# Improving a nanobody against the molybdopterin synthase sulfur carrier subunit, change by change

Target, the bacterial molybdopterin synthase sulfur carrier subunit: MKQIKMLYFAKLKEETGVDSETVSTSAHTAANLYDELRDRYLFSLDSSVTQVAINEEFATMNTELTDGDQVVFIPPVAGG

Starting nanobody, numbered sequentially along the chain: DVQLVESGGGLVQAGGSLRVSCAASGRTFSIKVMGWFRQAPGKEREFVAAIRWDSGSSYYADSVKGRFTISRDSAKNTVYLQMNSLKPEDTAVYYCAALPSGGGPVATRLEESNYWGQGTQVTVSS

Computed backbone of the complex, before any changes:
């Protein structure tokens, strides 16, 4: 089990009800973690349109998670 | 307040299909999530499915995944549960629940909700 520090913004903050939380997870990748949280909170946004940042650097959803990582899921930029 | 009324329950043979409905009335504009639970005789009430009202995002318990489909008709303030490939173990009273606001884990929040219907009986004969 890894401890991942989640930060939530915008719609994800609304749907989780918190700014942040520490999640204990066996998820291997960022995508696996997103799907776990989407099932828990019924996220409106699909993982295929969401970007991820890990430890303040943009990453891919296939990026492997490491214990202690800070993860932020980022919705697509409007107008882009 | 919100009032929920289930309908559409009945007796059906194993392998059959049935659709149950839950109509919401009252302060329905505040509803964010609706869901279904069921309780079989001698068992604890269990989560079946939930749908987010604005997006239609849905989630299913593993025991019904691939057989049941939750949907909504926002014009009628109604959520549906289409139950296919029914098994005798699906026999239960099916309850509708609603979350009018707030974030958090959906199944837990629905189970703790103050807004429940009275239930509709679904009986699957073998």
């Amino acid at each position: 089990m890894k401890q991942i520090k989640m930060l939530y913004f915008a719609k994800l903050k609304e749907e989780t009800g918190v700014d942040s939380e520490t999640v204990s997870t066996s998820a291997h990748t960022a995508a696996n973690l997103y799907d776990e949280l989407r099932d828990r909170y019924l996220f409106s946004l699909d993982s295929s349109v969401t970007q991820v940042a890990i430890n303040e650097e943009f990453a891919t959803m296939n990026t492997e998670l490491t214990d202690g990582d800070q993860v932020v899921f980022i919705p697509p930029v409007a107008g882009g | 307040d919100v009032q929920l009324v289930e309908s559409g329950g009945g007796l059906v043979q194993a392998g059959g299909s049935l659709r149950v409905s839950c109509a919401a009335s009252g302060r329905t504009f505040s509803i964010k999530v609706m869901g279904w639970f069921r309780q079989a005789p001698g068992k604890e009430r269990e989560f079946v499915a939930a749908i987010r009202w604005d997006s239609g995002s849905s989630y299913y318990a593993d025991s019904v995944k691939g057989r049941f489909t939750i949907s909504r008709d926002s014009a009628k303030n109604t959520v549906y549960l289409q139950m296919n490939s029914l098994k005798p173990e699906d026999t239960a009273v099916y309850y509708c629940a609603a979350l009018p606001s707030g974030g958090g884990p959906v199944a837990t929040r629905l189970e703790e909700s103050n807004y429940w219907g009275q239930g509709t009986q679904v009986t699957v004969s073998s």

Every structure and every binding outcome below is computed from a modelled interface; nothing here has been measured.

## Y to L at 59, E to Q at 111

The first design makes two changes to the nanobody. Y59, in CDR2, rests against the target's D39. E111, in CDR3, has no steady contact with the target.

This design is predicted to bind better than the start, so L59 and Q111 carry forward in the current lead. L59 still rests against D39, and Q111 still touches nothing steadily. The contacts therefore don't explain the gain, and the two changes can't be separated.

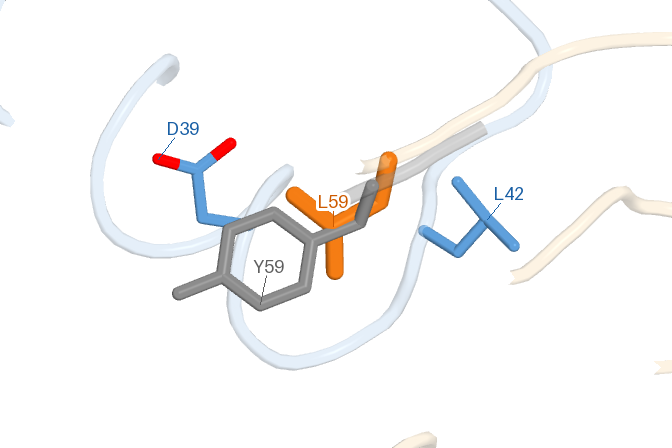
The change from Y (gray) to L (orange) at binder position 59, with target residues D39 and L42 in blue. In every panel, a dashed line is a polar contact in that particular model; only those that persist from model to model count as bonds in the text.

## L to Y at 59, G to F at 104

This design returns Y to position 59, where L59 touches the target's D39. It also changes G104 in CDR3, whose backbone hydrogen-bonds with the backbone of target residues E15 and T16.

Binding is predicted to diminish greatly, and the current lead stays. The model gives no trustworthy placement for either new residue. A likely factor is the bulk of F104, since glycine has no side chain to accommodate.

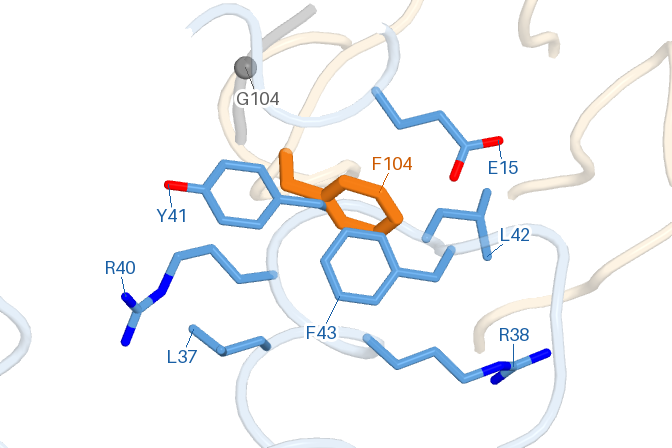
G to F at position 104, laid onto the earlier design's pose, near target residues E15, T-side neighbors R40 and Y41, and L42.

## L to P at 59, G to P at 102

Two prolines enter here. One replaces L59, which touches D39 on the target; the other replaces G102 in CDR3, which only grazes E14.

The design is predicted to bind far worse, and the lead is unchanged. Neither proline can be placed reliably. Proline stiffens a backbone, which may disturb both loops, but the pair can't be told apart.

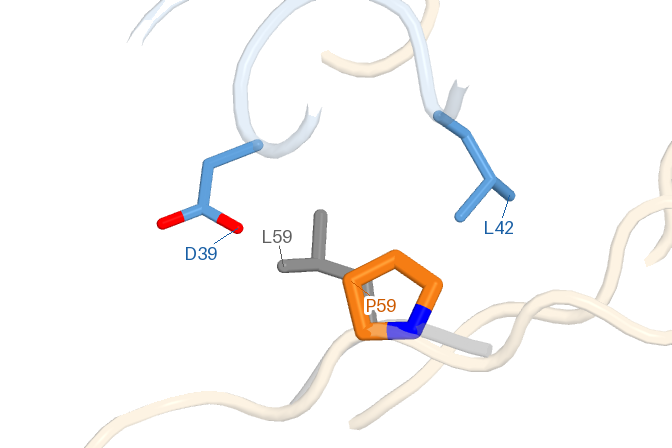
L to P at position 59, laid onto the earlier design's pose, with target residues D39 and L42.

## D to R at 54, G to E at 103

D54, in CDR2, forms a salt bridge with the target's K11. G103, in CDR3, lightly brushes E14, E15, T16 and G17.

This pairing is predicted to diminish binding, though less severely than the previous one, and it is not kept. R54 has no steady contact, while E103 rests against G17. The probable cost is at position 54, where a positive side chain can't form a salt bridge with a positive lysine.

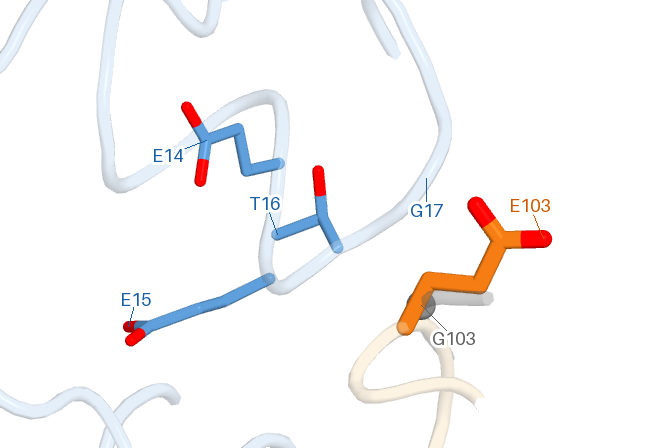
G to E at position 103, with target residues E14, E15, T16 and G17.

## S to L at 55, P to G at 105

S55, in CDR2, hydrogen-bonds with the target's S44 and lies against it. P105, in CDR3, sits against R40 and Y41.

Predicted binding falls far below that of the current lead, which remains in place. Neither new residue has a dependable pose. Both changes plausibly remove something useful: leucine's side chain can't hydrogen-bond, and glycine has no side chain to cover R40 and Y41.

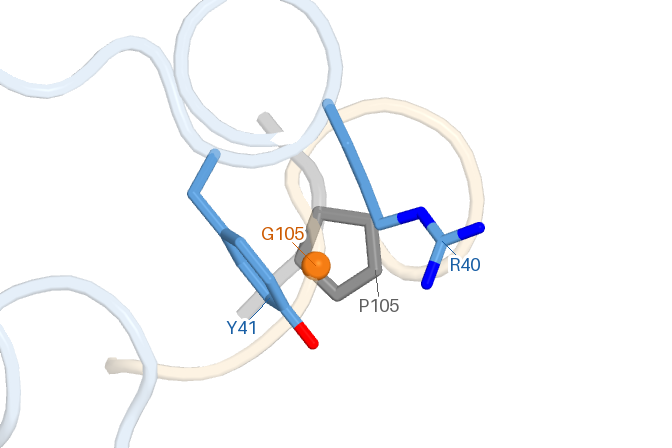
P to G at position 105, with target residues R40 and Y41.

## I to F at 51, V to W at 106

I51, in CDR2, just reaches the target's L42. V106, in CDR3, shares a backbone-to-backbone hydrogen bond with R40 and nestles against Y41 and L42.

The design is predicted to bind far worse, so neither change is kept. Yet W106 keeps the bond to R40, adds a hydrogen bond to the backbone of D39, and covers R40, Y41 and L42. F51 still only grazes L42, and V33 now touches it too. Elsewhere, D54 loses its salt bridge with K11 and P105 its contact with R40. The larger aromatic side chains may gain local contact at their neighbors' expense.

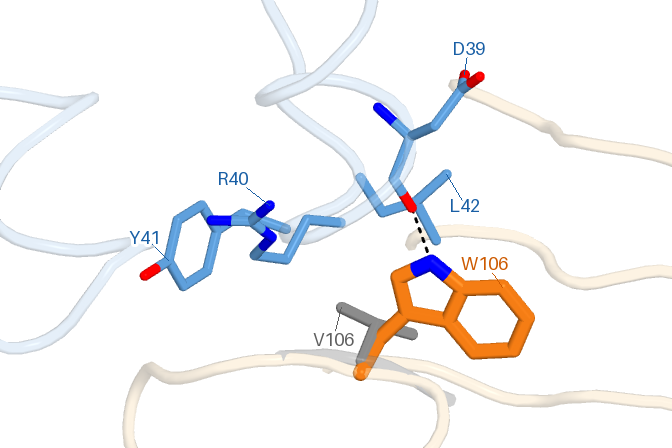
V to W at position 106, with target residues D39, R40, Y41 and L42.

## L to F at 59, G to P at 104, P to A at 105, V to I at 106

Four changes arrive together. In the lead, L59 touches D39, G104 bonds through its backbone to E15 and T16, P105 covers R40 and Y41, and V106 bonds through its backbone to R40 while contacting Y41 and L42.

Binding is predicted to drop sharply, and the lead stands. No new residue is placed with confidence. Proline at 104 is one suspect, because it restricts the backbone where backbone bonding matters, but no single change can be blamed.

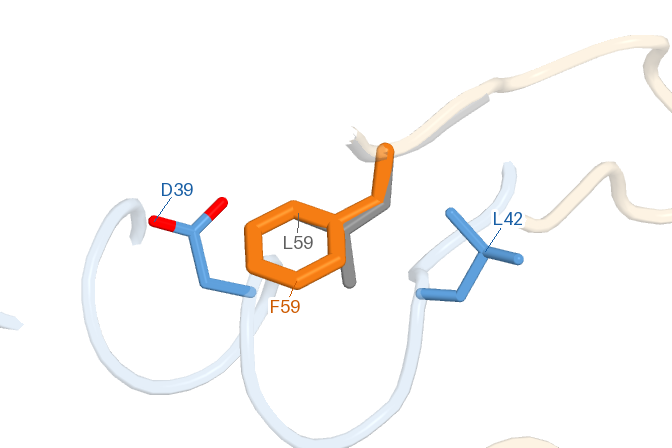
L to F at position 59, laid onto the earlier design's pose, with target residues D39 and L42.

## R to K at 52, S to I at 57

R52, in CDR2, forms a salt bridge with the target's E15, hydrogen-bonds to the backbone of Y41 and L42, and lies against E15 and L42. Its CDR2 neighbor S57 rests on L42.

The prediction is much worse binding, and the lead is retained. Neither replacement has a reliable pose. Lysine keeps the positive charge but has fewer hydrogen-bonding groups than arginine, while isoleucine gives up serine's polarity; either could contribute.

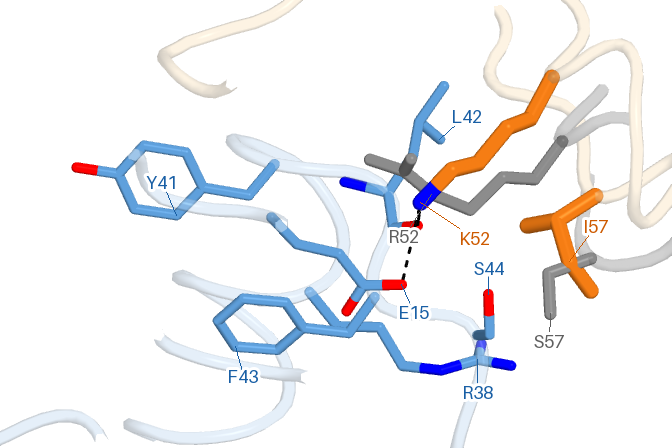
R to K at position 52 and S to I at position 57, with target residues E15, Y41, L42 and S44 among those drawn.

## R to V at 52, D to N at 54, S to T at 55, G to Q at 103

Three of these changes fall in CDR2: R52 bridges to E15 and bonds to the backbone of Y41 and L42, D54 bridges to K11, and S55 bonds with S44. G103, in CDR3, skims E14 through G17.

This design is predicted to bind far worse and is set aside. The model can't settle the new residues. Two charged side chains have become neutral, so both salt bridges are no longer possible, which is a likely part of the loss.

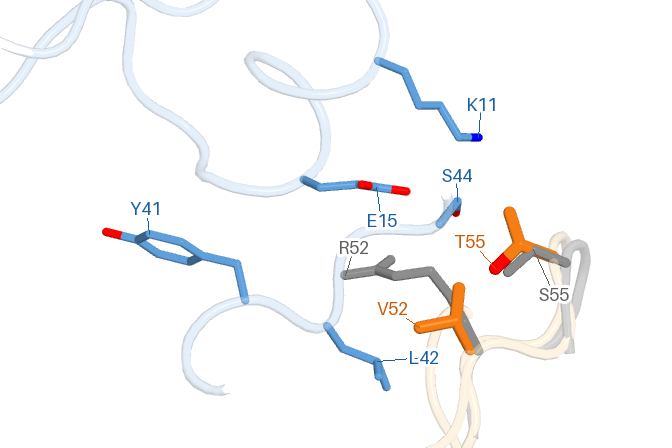
R to V at position 52 and S to T at position 55, laid onto the earlier design's pose, with target residues K11, E15, Y41, L42 and S44.

## S to G at 57, L to M at 59, G to A at 103, P to R at 105

S57 contacts the target's L42, L59 contacts D39, G103 skims E14 through G17, and P105 covers R40 and Y41.

Predicted binding diminishes greatly, leaving the lead as it was. G57 now only grazes L42, M59 moves from D39 to L42, and A103 behaves like the glycine before it. S55 loses its hydrogen bond to S44. R105 still covers R40 and Y41, but places one positive charge near another, a plausible penalty among four changes.

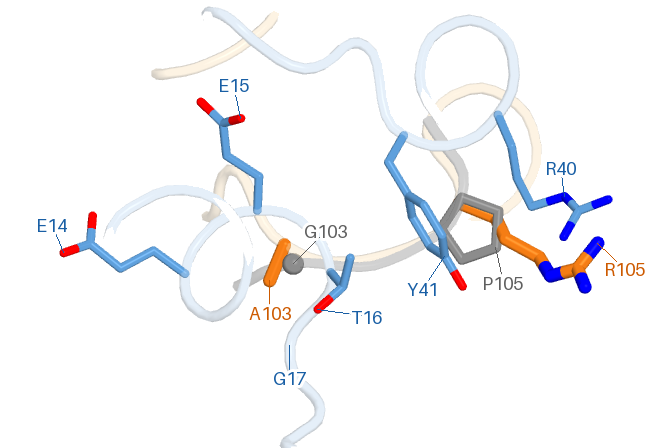
P to R at position 105 and G to A at position 103, with target residues E14, E15, T16, G17, R40 and Y41.

## A to Y at 50, G to R at 103, G to L at 104, V to I at 106

A50, in CDR2, slightly touches L42. In CDR3, G103 skims E14 through G17, G104 bonds through its backbone to E15 and T16, and V106 bonds likewise to R40 and contacts Y41 and L42.

The model expects far worse binding, and none of the four is kept. All four lack a trustworthy placement. Added bulk at 104 is again a reasonable suspect, though Y50 and R103 are also much larger than what they replace.

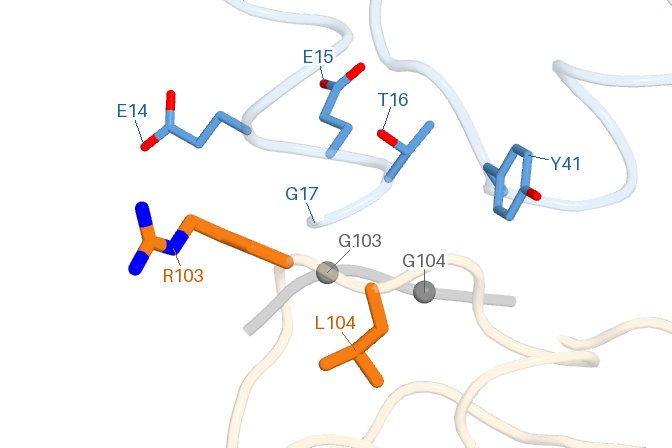
G to L at position 104 and G to R at position 103, with target residues E14, E15, T16, G17 and Y41.

## I to N at 51, S to T at 57, S to G at 58, G to A at 102

I51 grazes L42, S57 rests on it, and S58, also in CDR2, brushes R38 and L42. G102, in CDR3, grazes E14.

This combination is predicted to bind far worse, so the lead holds. T57 actually gains contact with S44, including a hydrogen bond to its backbone, but S55 no longer rests against S44. N51 and G58 only graze L42, and A102 grazes E14 and E15. Polar N51 beside greasy L42 may be unfavorable; the contacts alone don't settle it.

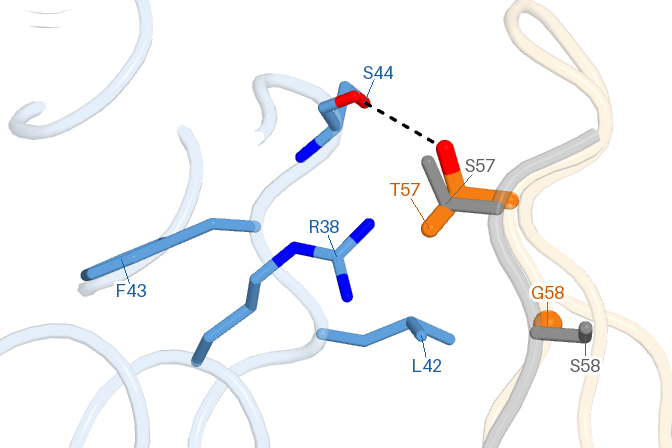
S to T at position 57 and S to G at position 58, with target residues R38, L42, F43 and S44.

## R to L at 52, S to N at 55, S to H at 57, L to H at 59

All four changes lie in CDR2. R52 holds E15 and the backbone of Y41 and L42, S55 bonds with S44, S57 rests on L42, and L59 touches D39.

Binding is again predicted to be far worse, and the lead doesn't move. No replacement is confidently placed. Leucine at 52 can't form a salt bridge with E15, a likely contributor in a crowded set.

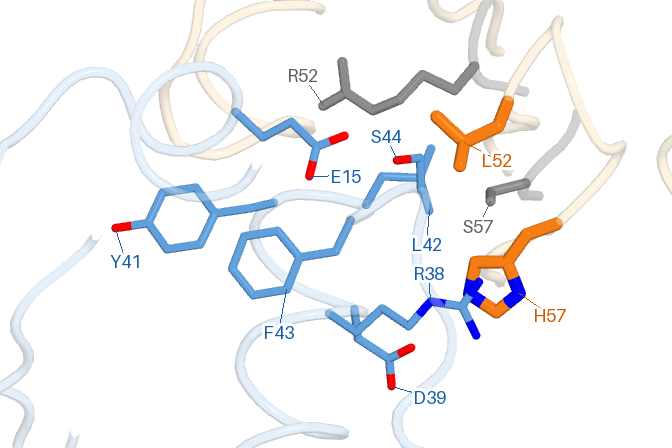
R to L at position 52 and S to H at position 57, with target residues E15, D39, Y41, L42 and S44 among those drawn.

## D to S at 54, L to Y at 59

D54 forms the salt bridge with K11, and L59 touches D39.

The design is predicted to bind far worse than the current lead and is dropped. S54 merely grazes S44. Y59 contacts both D39 and L42, while P105 loses R40. Losing the negative charge opposite K11 is a likely cause, though Y59 may share in it.

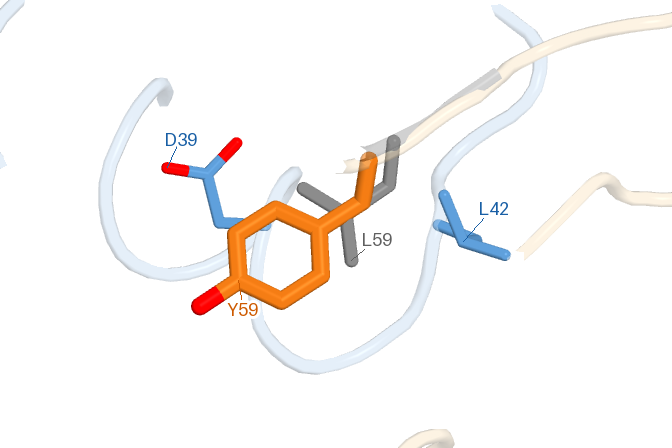
L to Y at position 59, with target residues D39 and L42.

## R to K at 52, G to V at 104

R52 bridges to E15 and bonds to the backbone of Y41 and L42. G104 makes its backbone bonds with E15 and T16.

Much weaker binding is predicted, and the lead remains. Neither residue has a dependable pose. Since lysine preserves the charge, V104's added bulk may matter, but this pairing can't isolate it.

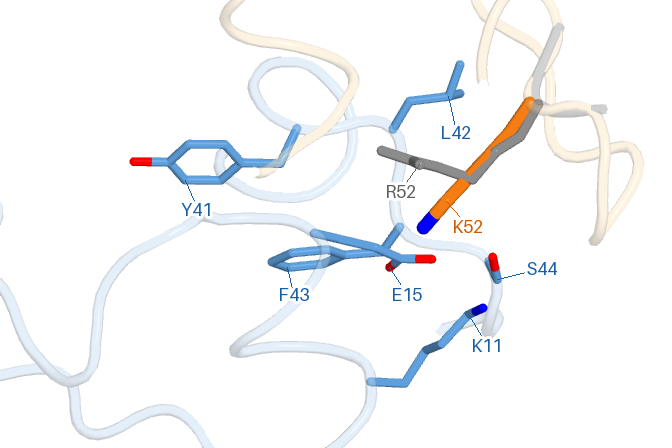
R to K at position 52, laid onto the earlier design's pose, with target residues K11, E15, Y41, L42 and S44 among those drawn.

## M to V at 34, S to T at 58, P to L at 100, T to E at 108

M34, in CDR1, and P100 and T108, in CDR3, have no steady target contact. S58, in CDR2, brushes R38 and L42.

Together these changes are predicted to boost binding, and all four join the current lead. T58 brushes the same two residues, and the other three still make no steady contact. The contacts offer no explanation, and no one change earns the credit.

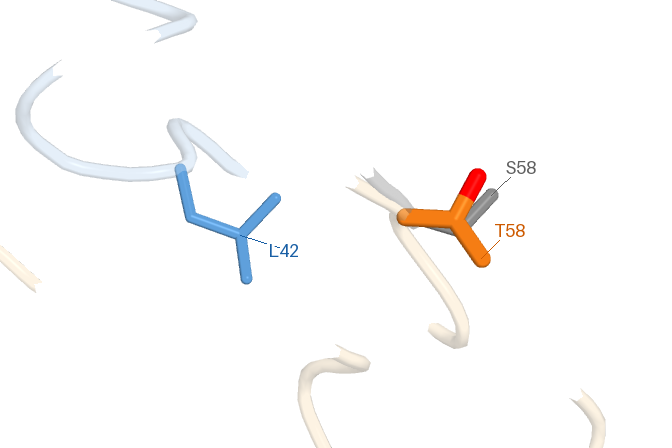
S to T at position 58, with target residue L42.

## R to K at 52, L to V at 59

R52 again has its salt bridge to E15 and its bonds to the backbone of Y41 and L42; L59 touches D39.

The design is predicted to bind worse, so R52 and L59 stay. K52 keeps the salt bridge and the bond to L42's backbone, and gains a hydrogen bond with S44, but loses the one to Y41. V59 touches D39 and L42, S57 bonds to the backbone of F43, and P105 loses R40. Lysine's smaller hydrogen-bonding capacity is a plausible reason.

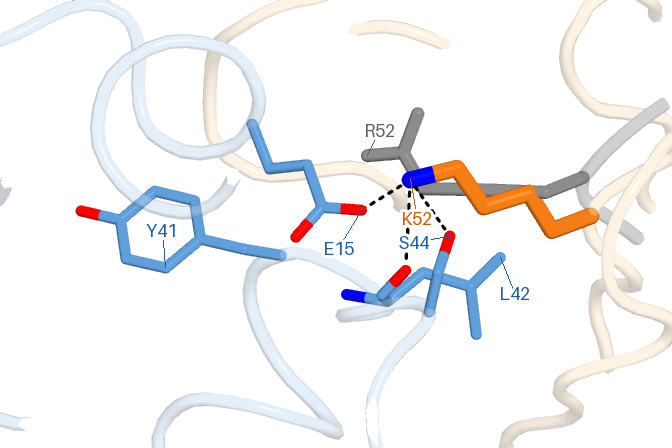
R to K at position 52, with target residues E15, Y41, L42 and S44.

## The final design

The best design overall is the lead that gained V34, T58, L100 and E108, on top of L59 and Q111. It is predicted to bind far better than the start, with moderate confidence in its modelled interface.

Final nanobody: DVQLVESGGGLVQAGGSLRVSCAASGRTFSIKVVGWFRQAPGKEREFVAAIRWDSGSTLYADSVKGRFTISRDSAKNTVYLQMNSLKPEDTAVYYCAALLSGGGPVAERLQESNYWGQGTQVTVSS

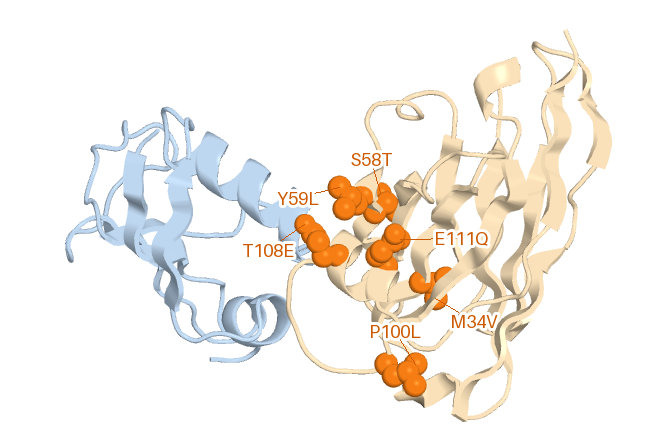
The whole final complex, with the target pale blue, the binder pale orange, and the side chains that differ from the start as orange spheres.

## What this target wants from a binder

The predictions favor keeping a charged pair in CDR2. Position 52 needs a positive side chain for E15, and arginine fares better than lysine in every design tried, though always alongside other changes. Position 54 needs a negative one for K11; R, N and S all accompany losses. Small, polar S55 suits S44, and S57 is best left as serine, although its modelled contacts shift. Leucine is the favored choice at 59, but its benefit was never isolated.

In CDR3, G104 is best left as glycine: F, P, L and V all come with large predicted losses. P105 suits R40 and Y41, where a positive side chain is a risk. V106 combines a backbone bond with contact to Y41 and L42, and neither W nor I improves on it in the combinations tried.

So avoid losing or reversing the CDR2 charges, and avoid bulk at 104. Changes away from the main contacts can still help in prediction, even when the modelled contacts can't say why.